# An antibody Fv and a DUF1127 protein

Our target was a DUF1127 domain-containing protein from Rhodobacterales: MAVTRSNSGLDVVLDAGRSIFHQKRDQIRQALAKRRVYRTTFFELAALTDRDLRDLGIPRSNIKRLALEAAYGL

We started from this Fv, its heavy chain (HC) and light chain (LC) each numbered sequentially: VH: EVQLVQSGAEVKKPGASVKVSCKASGYTDTELIIHWVRQAPGQGLEWIGGIDMEEGITIYRRKFQGRVTMTADTSTSTVYMELSSLRSEDTAVYYCARIHGRALDYWGQGTLVTVSS VL: DVQVTQSPSSLSASVGDRVTITCRSSQSITSSLRFTSFSWYLHKPGKAPQLLIYETSKRASGVPDRFSGSGSGTDFTLTISSLQPEDFATYYCMQYSQAQFTFGQGTKVEIK

Predicted starting complex, target first:
């Protein structure tokens, strides 16, 4: 009786290749998402009035740093 | 009082590029964020994108991504909007405007860009 | 992308009439979008647009009190309580959300 196997050495190599591809794609997606958070956070804070920023306790000079922190944890 | 003064009208052929300037004055320590909005003949207002004067950080509407470039010159308090690969549909009046309080409170006088053969 | 639908596209009115213009957003304003804002602009041919109402209901400096804004969620309204000769223009709503601007299509208010 012949038994067909789906888990050959070639199948293991192909599965590893697919896993590496998914990891690279996910890393690119995460980087793009963080860049979008940075730009969006920056423009949203910068569009506030000085009064709005004061009510939030945010100096206007800190907007870039806060946007970087929100996006990248810096 | 903030004032925004734009460069003069332009006539361009299809496939060319146009660069419109917007010079700001009368602002103080406030972060200056300039957005660009256009109106084609018989059409409504359409947002293009924006730029922060100090940091040069830009945001573009997806429709214009790849065709628009915005730059800032802090020494002259001037921002520029360059639109490339012009088509007849790009014929419009182009406005710069300041965002403050999440609204566009001061507008430039507009720059007519005509794209014709 | 957010879409904003403005109605009517045009209307005819007489001096003294009450005029109502509406905008509907494809996305509701929520607490997670606390920086979302809705504003109204007046535009006359040959002139730059003019801010009338910001943050849904606040009048910009120098705007007469006959202009009022209201709304919540997805539905927003500009009301002119008693139309004046200088009010014949095209009106635009605009939603600012996630650093993006979306204008309504415009409402042309014409003299009857």
């Amino acid at each position: 009786m012949a038994v067909t196997r789906s888990n050959s050495g070639l199948d293991v190599v192909l599965d590893a290749g697919r896993s590496i591809f998914h990891q690279k794609r996910d890393q690119i997606r995460q980087a793009l998402a963080k860049r979008r958070v940075y730009r969006t956070t920056f423009f949203e804070l910068a569009a506030l009035t000085d009064r709005d920023l004061r009510d939030l306790g945010i100096p206007r000079s800190n907007i870039k740093r806060l946007a970087l922190e929100a996006a990248y944890g810096l | 009082e903030v004032q925004l003064v734009q460069s003069g009208a332009e006539v361009k052929k299809p496939g060319a590029s146009v660069k419109v300037s917007c010079k700001a004055s009368g602002y103080t320590d406030t972060e200056l964020i300039i957005h660009w909005v256009r109106q084609a003949p018989g059409q409504g207002l359409e947002w293009i994108g924006g730029i922060d004067m100090e940091e040069g950080i830009t945001i573009y509407r997806r429709k214009f991504q790849g065709r628009v470039t915005m730059t800032a010159d802090t020494s002259t308090s001037t921002v520029y909007m360059e639109l490339s690969s012009l088509r007849s549909e790009d014929t419009a009046v182009y406005y710069c405007a300041r965002i403050h309080g999440r609204a566009l409170d001061y507008w430039g006088q507009g720059t007519l860009v005509t794209v014709s053969s | 992308d957010v879409q904003v639908t403005q109605s009517p596209s045009s209307l005819s009115a007489s001096v003294g009439d009450r005029v109502t213009i509406t905008c509907r957003s494809s996305q509701s304003i929520t607490s997670s979008l606390r920086f979302t804002s809705f504003s109204w602009y007046l535009h006359k041919p040959g002139k730059a647009p003019q801010l009338l109402i910001y943050e849904t209901s606040k009048r910009a400096s120098g705007v007469p009190d006959r202009f009022s804004g209201s709304g919540s969620g997805t539905d927003f309204t500009l009301t002119i309580s008693s139309l004046q000769p200088e009010d014949f223009a095209t009106y635009y709503c605009m939603q600012y959300s996630q650093a993006q601007f979306t204008f309504g299509q415009g409402t042309k208010v014409e003299i009857k």

Every structure and binding outcome here was computed rather than measured.

## The heavy chain and the target's aromatic patch

We begin with HC E31D, for which the computation gave essentially unaltered binding. HC Glu31 had rested against target Arg60, whereas the shorter aspartate found no steady partner. That contact apparently mattered little, and the starting design remained the parent, our best design so far.

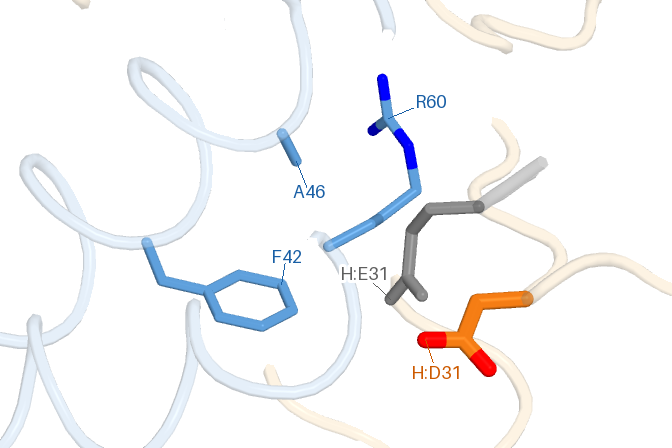
HC E31D, with the old side chain gray, the new one orange, and target Phe42, Ala46 and Arg60 blue. The close-ups each come from a single predicted structure, whose polar contacts are dashed; the text follows the consensus of the predictions, so the two can differ.

The HC I33E and D52W mutant was expected to bind less avidly than the parent. HC Ile33 had lain against target Phe43 and Ala46, and HC Asp52 against target Phe42, but the variant could not be placed reliably. Burying a charge or fitting in a bulky indole may have been costly, and both substitutions were dropped.

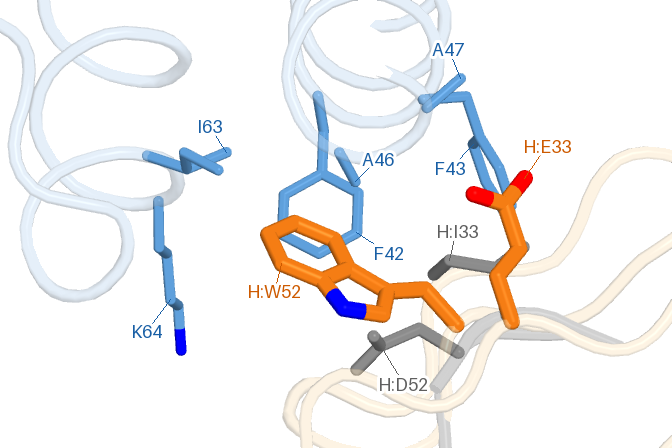
HC I33E and D52W overlaid on the parent's pose, near target Phe42, Phe43 and Ala46.

For HC G50L with I51F, predicted binding was lower. Both original residues had only grazed target Phe43, and no convincing complex emerged once they were enlarged. Perhaps the extra bulk distorted the base of CDR-H2. The parent stayed.

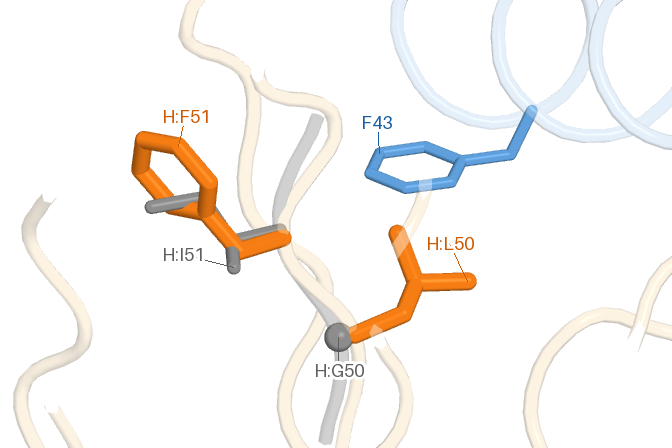
HC G50L and I51F on the parent's pose, beside target Phe43.

Per the model, HC I57R probably impaired recognition of the target, and it was set aside. HC Ile57 had nestled among target Tyr38, Phe42 and Phe43, three aromatic rings on one helix. With arginine the pose became uncertain, suggesting that this greasy patch was a poor home for a charge.

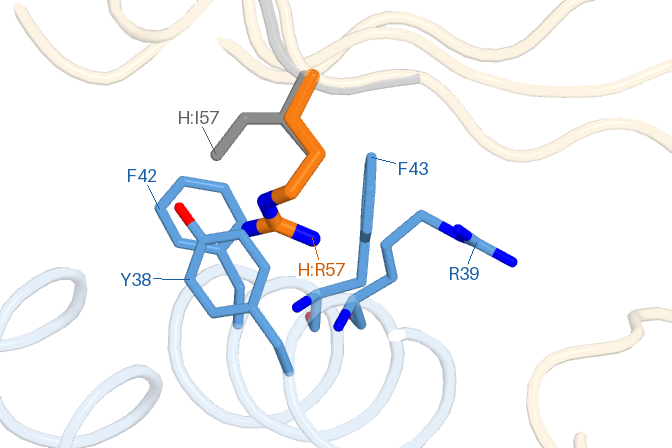
HC I57R on the parent's pose, among target Tyr38, Arg39, Phe42 and Phe43.

Next came HC T58L and I59P with LC F35L, for which computed binding was weaker. HC Thr58 had skimmed target Arg39 and Phe43, HC Ile59 had leaned on that same ring, and LC Phe35 had covered target Glu44 and Leu48. The variant had no dependable pose and was dropped. Proline, which lacks a backbone NH, could have disturbed the strand, but its effect was not isolated.

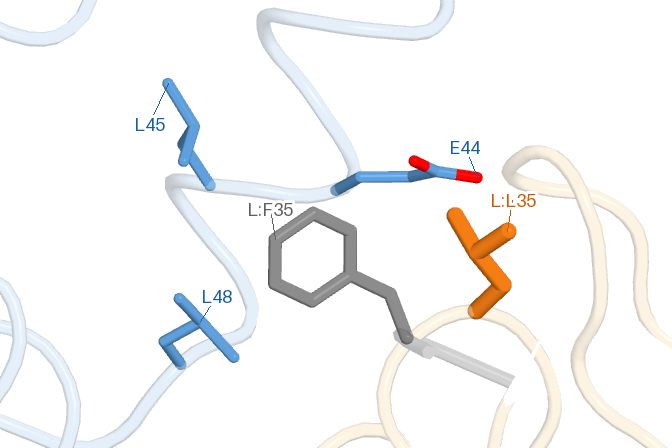
LC F35L on the parent's pose, near target Glu44, Leu45 and Leu48.

## Around target Ala47 and Leu48

The HC G101Y and LC F35S mutant was predicted to bind less avidly than the parent, which was kept. HC Gly101 had made a hydrogen bond with target Ala47, backbone to backbone. The new geometry was unresolved, but tyrosine might have crowded that close approach, while serine offered little to replace the ring against target Leu48.

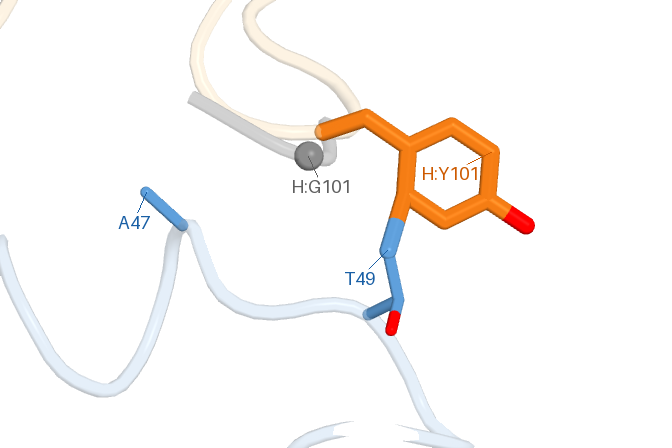
HC G101Y beside target Ala47 and Thr49.

For HC G101A, predicted binding was much higher, and this variant became the parent. Alanine made the same backbone hydrogen bond to target Ala47 as glycine, so the contacts did not explain the gain. One possibility is that a methyl group restrained the loop while remaining small enough to fit.

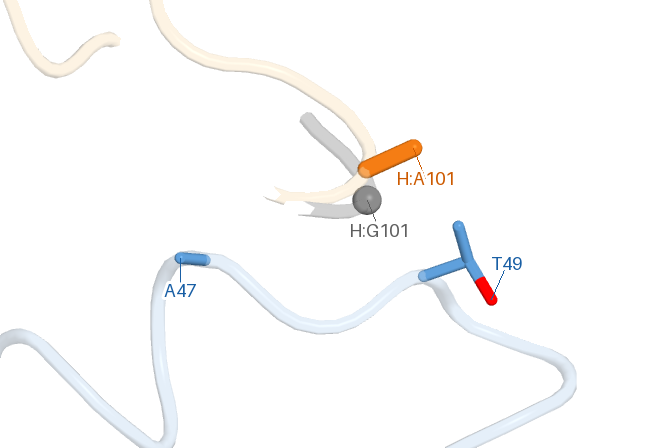
HC G101A beside target Ala47 and Thr49.

In the model, HC A101L and R102Y with LC R34L probably impaired recognition severely, and none was retained. HC Ala101 and Arg102 had both bonded to the backbone of target Ala47, and that arginine had also touched target Leu48 and formed a salt bridge with target Asp52. LC Arg34 had merely brushed target Leu56. Without a trustworthy pose, we can only suspect crowding or lost charge in CDR-H3.

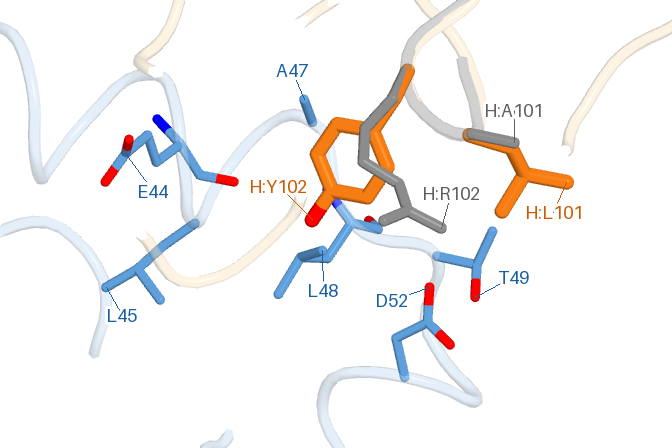
HC A101L and R102Y on the parent's pose, near target Ala47, Leu48 and Asp52.

For HC D52S with LC F35L and Y96W, the computation gave tighter binding, and all three entered the parent. HC Ser52 still met target Phe42, and LC Leu35 kept target Leu48 while releasing Leu45. LC Tyr96 had hydrogen-bonded to the backbone of target Phe43 and touched Ala47; tryptophan instead lay against target Glu44 and Ala47. Nearby, LC Ala99 reached target Phe43, and LC Gln98 lost its backbone hydrogen bond to target Glu44. The broader ring may have covered the helix better, but the credit belongs to the set.

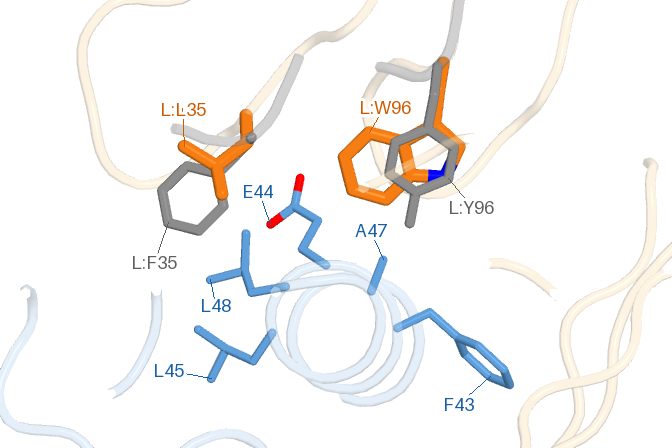
LC Y96W and F35L with target Phe43, Glu44, Leu45, Ala47 and Leu48.

## CDR-H2 along the target helix

The HC G50R and I51Q mutant was expected to bind far less avidly than the parent and went no further. Neither original residue had done more than brush target Phe43, yet the variant had no reliable placement. Quite possibly there was no room for a long, charged side chain where glycine had been.

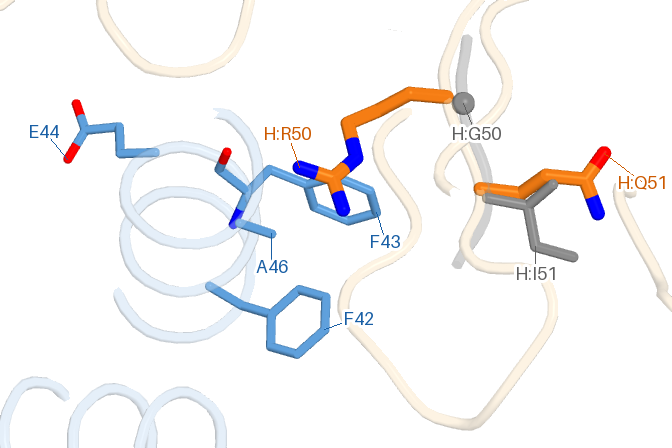
HC G50R and I51Q on the parent's pose, near target Phe42, Phe43 and Glu44.

For HC I57M with I59F, predicted binding was steady, so the parent stayed. Methionine kept the aromatic contacts and added target Arg39, while phenylalanine kept target Phe43 and reached Arg36 and Arg39. HC Thr58 also gained a backbone hydrogen bond to target Arg39. Notice that these hydrophobic replacements were tolerated, but more contact did not make a better design.

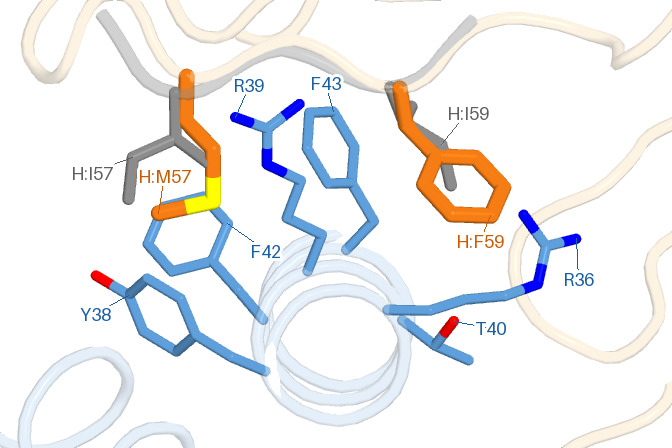
HC I57M and I59F with target Arg36, Tyr38, Arg39, Phe42 and Phe43.

Per the model, HC I57F and T58M with LC Q98F probably impaired recognition greatly, and the set was rejected. Both HC positions kept their partners. LC Phe98 made a backbone hydrogen bond to target Glu44, which the glutamine had hardly touched, while LC Leu35 lost target Leu48. The rigid rings may have strained the fit, although the contacts did not account for so large a drop.

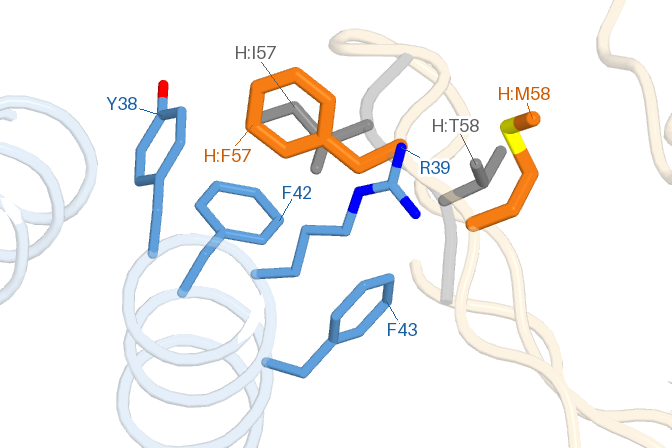
HC I57F and T58M with target Tyr38, Arg39, Phe42 and Phe43.

## The centre of the interface and its flanks

Computed binding for HC R102Y alone was far weaker, so arginine stayed. Tyrosine preserved the backbone bond to target Ala47 and the packing against Ala47 and Leu48, and even added a hydrogen bond to the backbone of target Glu44. However, LC Leu35 came away from target Leu48, and LC Ala99 from target Phe43. The ring may have displaced the light chain, or the positive charge may have mattered near the target's acidic residues.

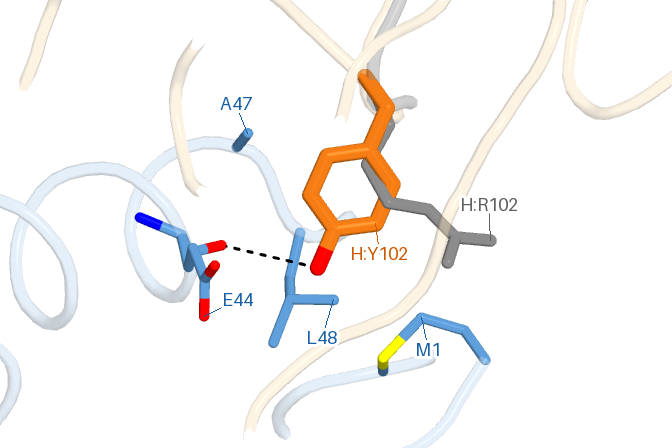
HC R102Y with target Glu44, Ala47 and Leu48.

The mutant combining HC E31R and G50I with LC W96H was predicted to bind less avidly than the parent and was discarded. HC Ile50 gained packing on target Phe43, but HC Arg31 put a positive charge beside target Arg60, and LC His96 scarcely reached target Ala47, which tryptophan had covered. The salt bridge from HC Glu55 to target Lys64 also disappeared. Repulsion and lost coverage could each have contributed.

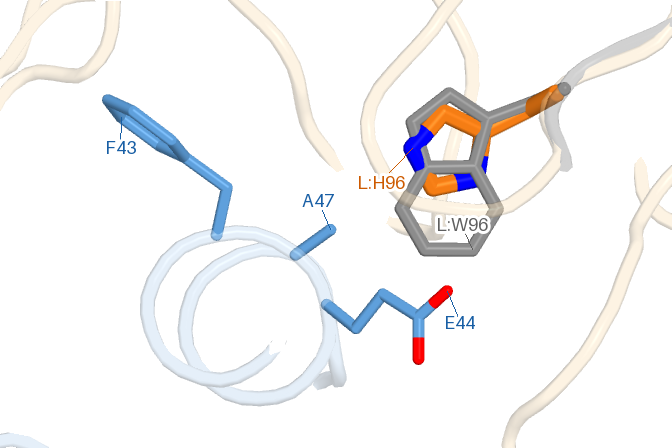
LC W96H with target Phe43, Glu44 and Ala47.

For HC S52R, I99V and A101V, modelled binding was much lower, leaving the parent in place. HC Ser52 had sat against target Phe42, while HC Ile99 and Ala101 had both engaged target Ala47. No credible pose remained. Arginine may have been too large, or the valines may have upset the close fit of CDR-H3.

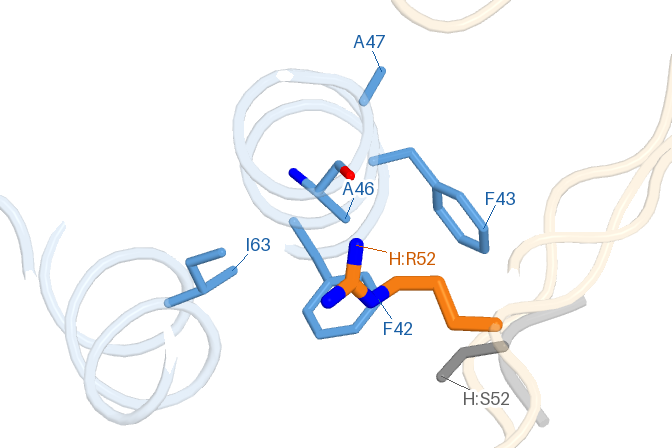
HC S52R on the parent's pose, near target Phe42, Phe43 and Ala46.

According to the model, HC E31D with LC L33G probably left recognition intact, and the parent was unchanged. The HC residue traded a glancing contact with target Arg60 for one with Phe42, and the LC residue had no steady partner before or after. Both positions appeared peripheral.

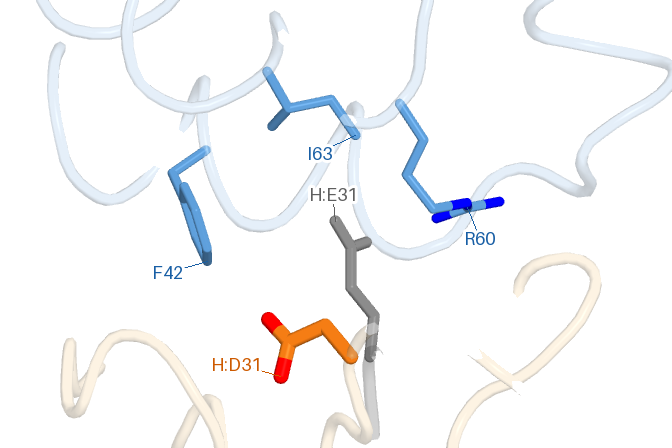
HC E31D with target Phe42, Arg60 and Ile63.

For LC L33N with Q98N, the computation gave tighter binding, and the pair was carried forward. LC Asn33, like the leucine, made no lasting contact. Where LC Gln98 had only grazed target Thr40 and Glu44, asparagine made a backbone hydrogen bond to Glu44, as did LC Ala99. LC Trp96 shifted from target Glu44 to Phe43, and HC Glu31 settled against target Phe42. The shorter amide may have seated CDR-L3 better, though neither substitution was tested alone.

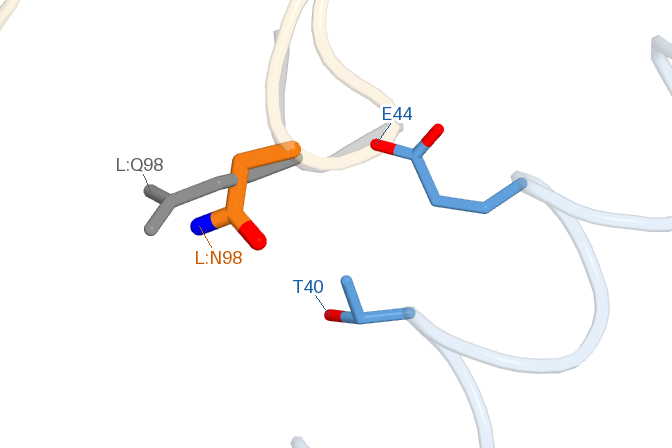
LC Q98N with target Thr40 and Glu44.

## The whole interface

That variant was the best overall, with far better predicted binding than the start. It carried HC D52S and G101A, together with LC L33N, F35L, Y96W and Q98N: VH: EVQLVQSGAEVKKPGASVKVSCKASGYTDTELIIHWVRQAPGQGLEWIGGISMEEGITIYRRKFQGRVTMTADTSTSTVYMELSSLRSEDTAVYYCARIHARALDYWGQGTLVTVSS VL: DVQVTQSPSSLSASVGDRVTITCRSSQSITSSNRLTSFSWYLHKPGKAPQLLIYETSKRASGVPDRFSGSGSGTDFTLTISSLQPEDFATYYCMQWSNAQFTFGQGTKVEIK

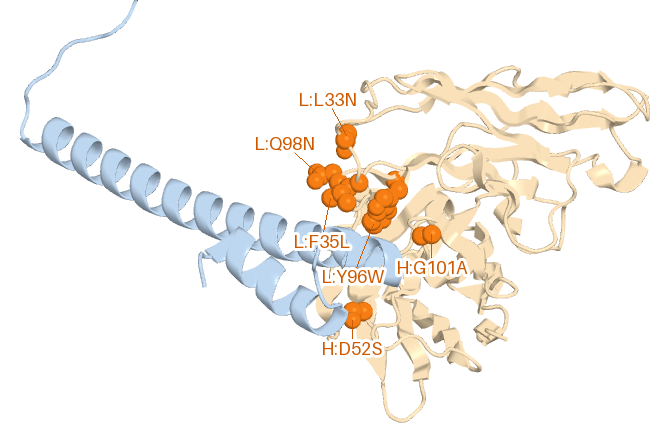
The final complex, with the target pale blue, the binder pale orange, and side chains that differ from the start as orange spheres.

So what did this target want from a binder? The predictions favored hydrophobic side chains at HC positions 33, 57 and 59, covering the patch formed by target Tyr38, Phe42, Phe43 and Ala46. Beside them sat a small residue at HC 52, with HC Glu55 paired to target Lys64. Around target Ala47 they favored HC Ile99, Ala101 and Arg102, the last two bonding backbone to backbone and each supported by a single substitution. On the light chain, they favored a combination of LC Leu35 against target Leu48, a broad ring at LC 96, and LC Asn98 and Ala99 making backbone hydrogen bonds to target Glu44.

The predictions disfavored arginine at HC 57 and tyrosine at HC 102. They also went against every variant with a bulky residue at HC 50, 52 or 101, though those always came with other substitutions. Overall, they seemed to favor a close fit along the target helix over simply adding contacts.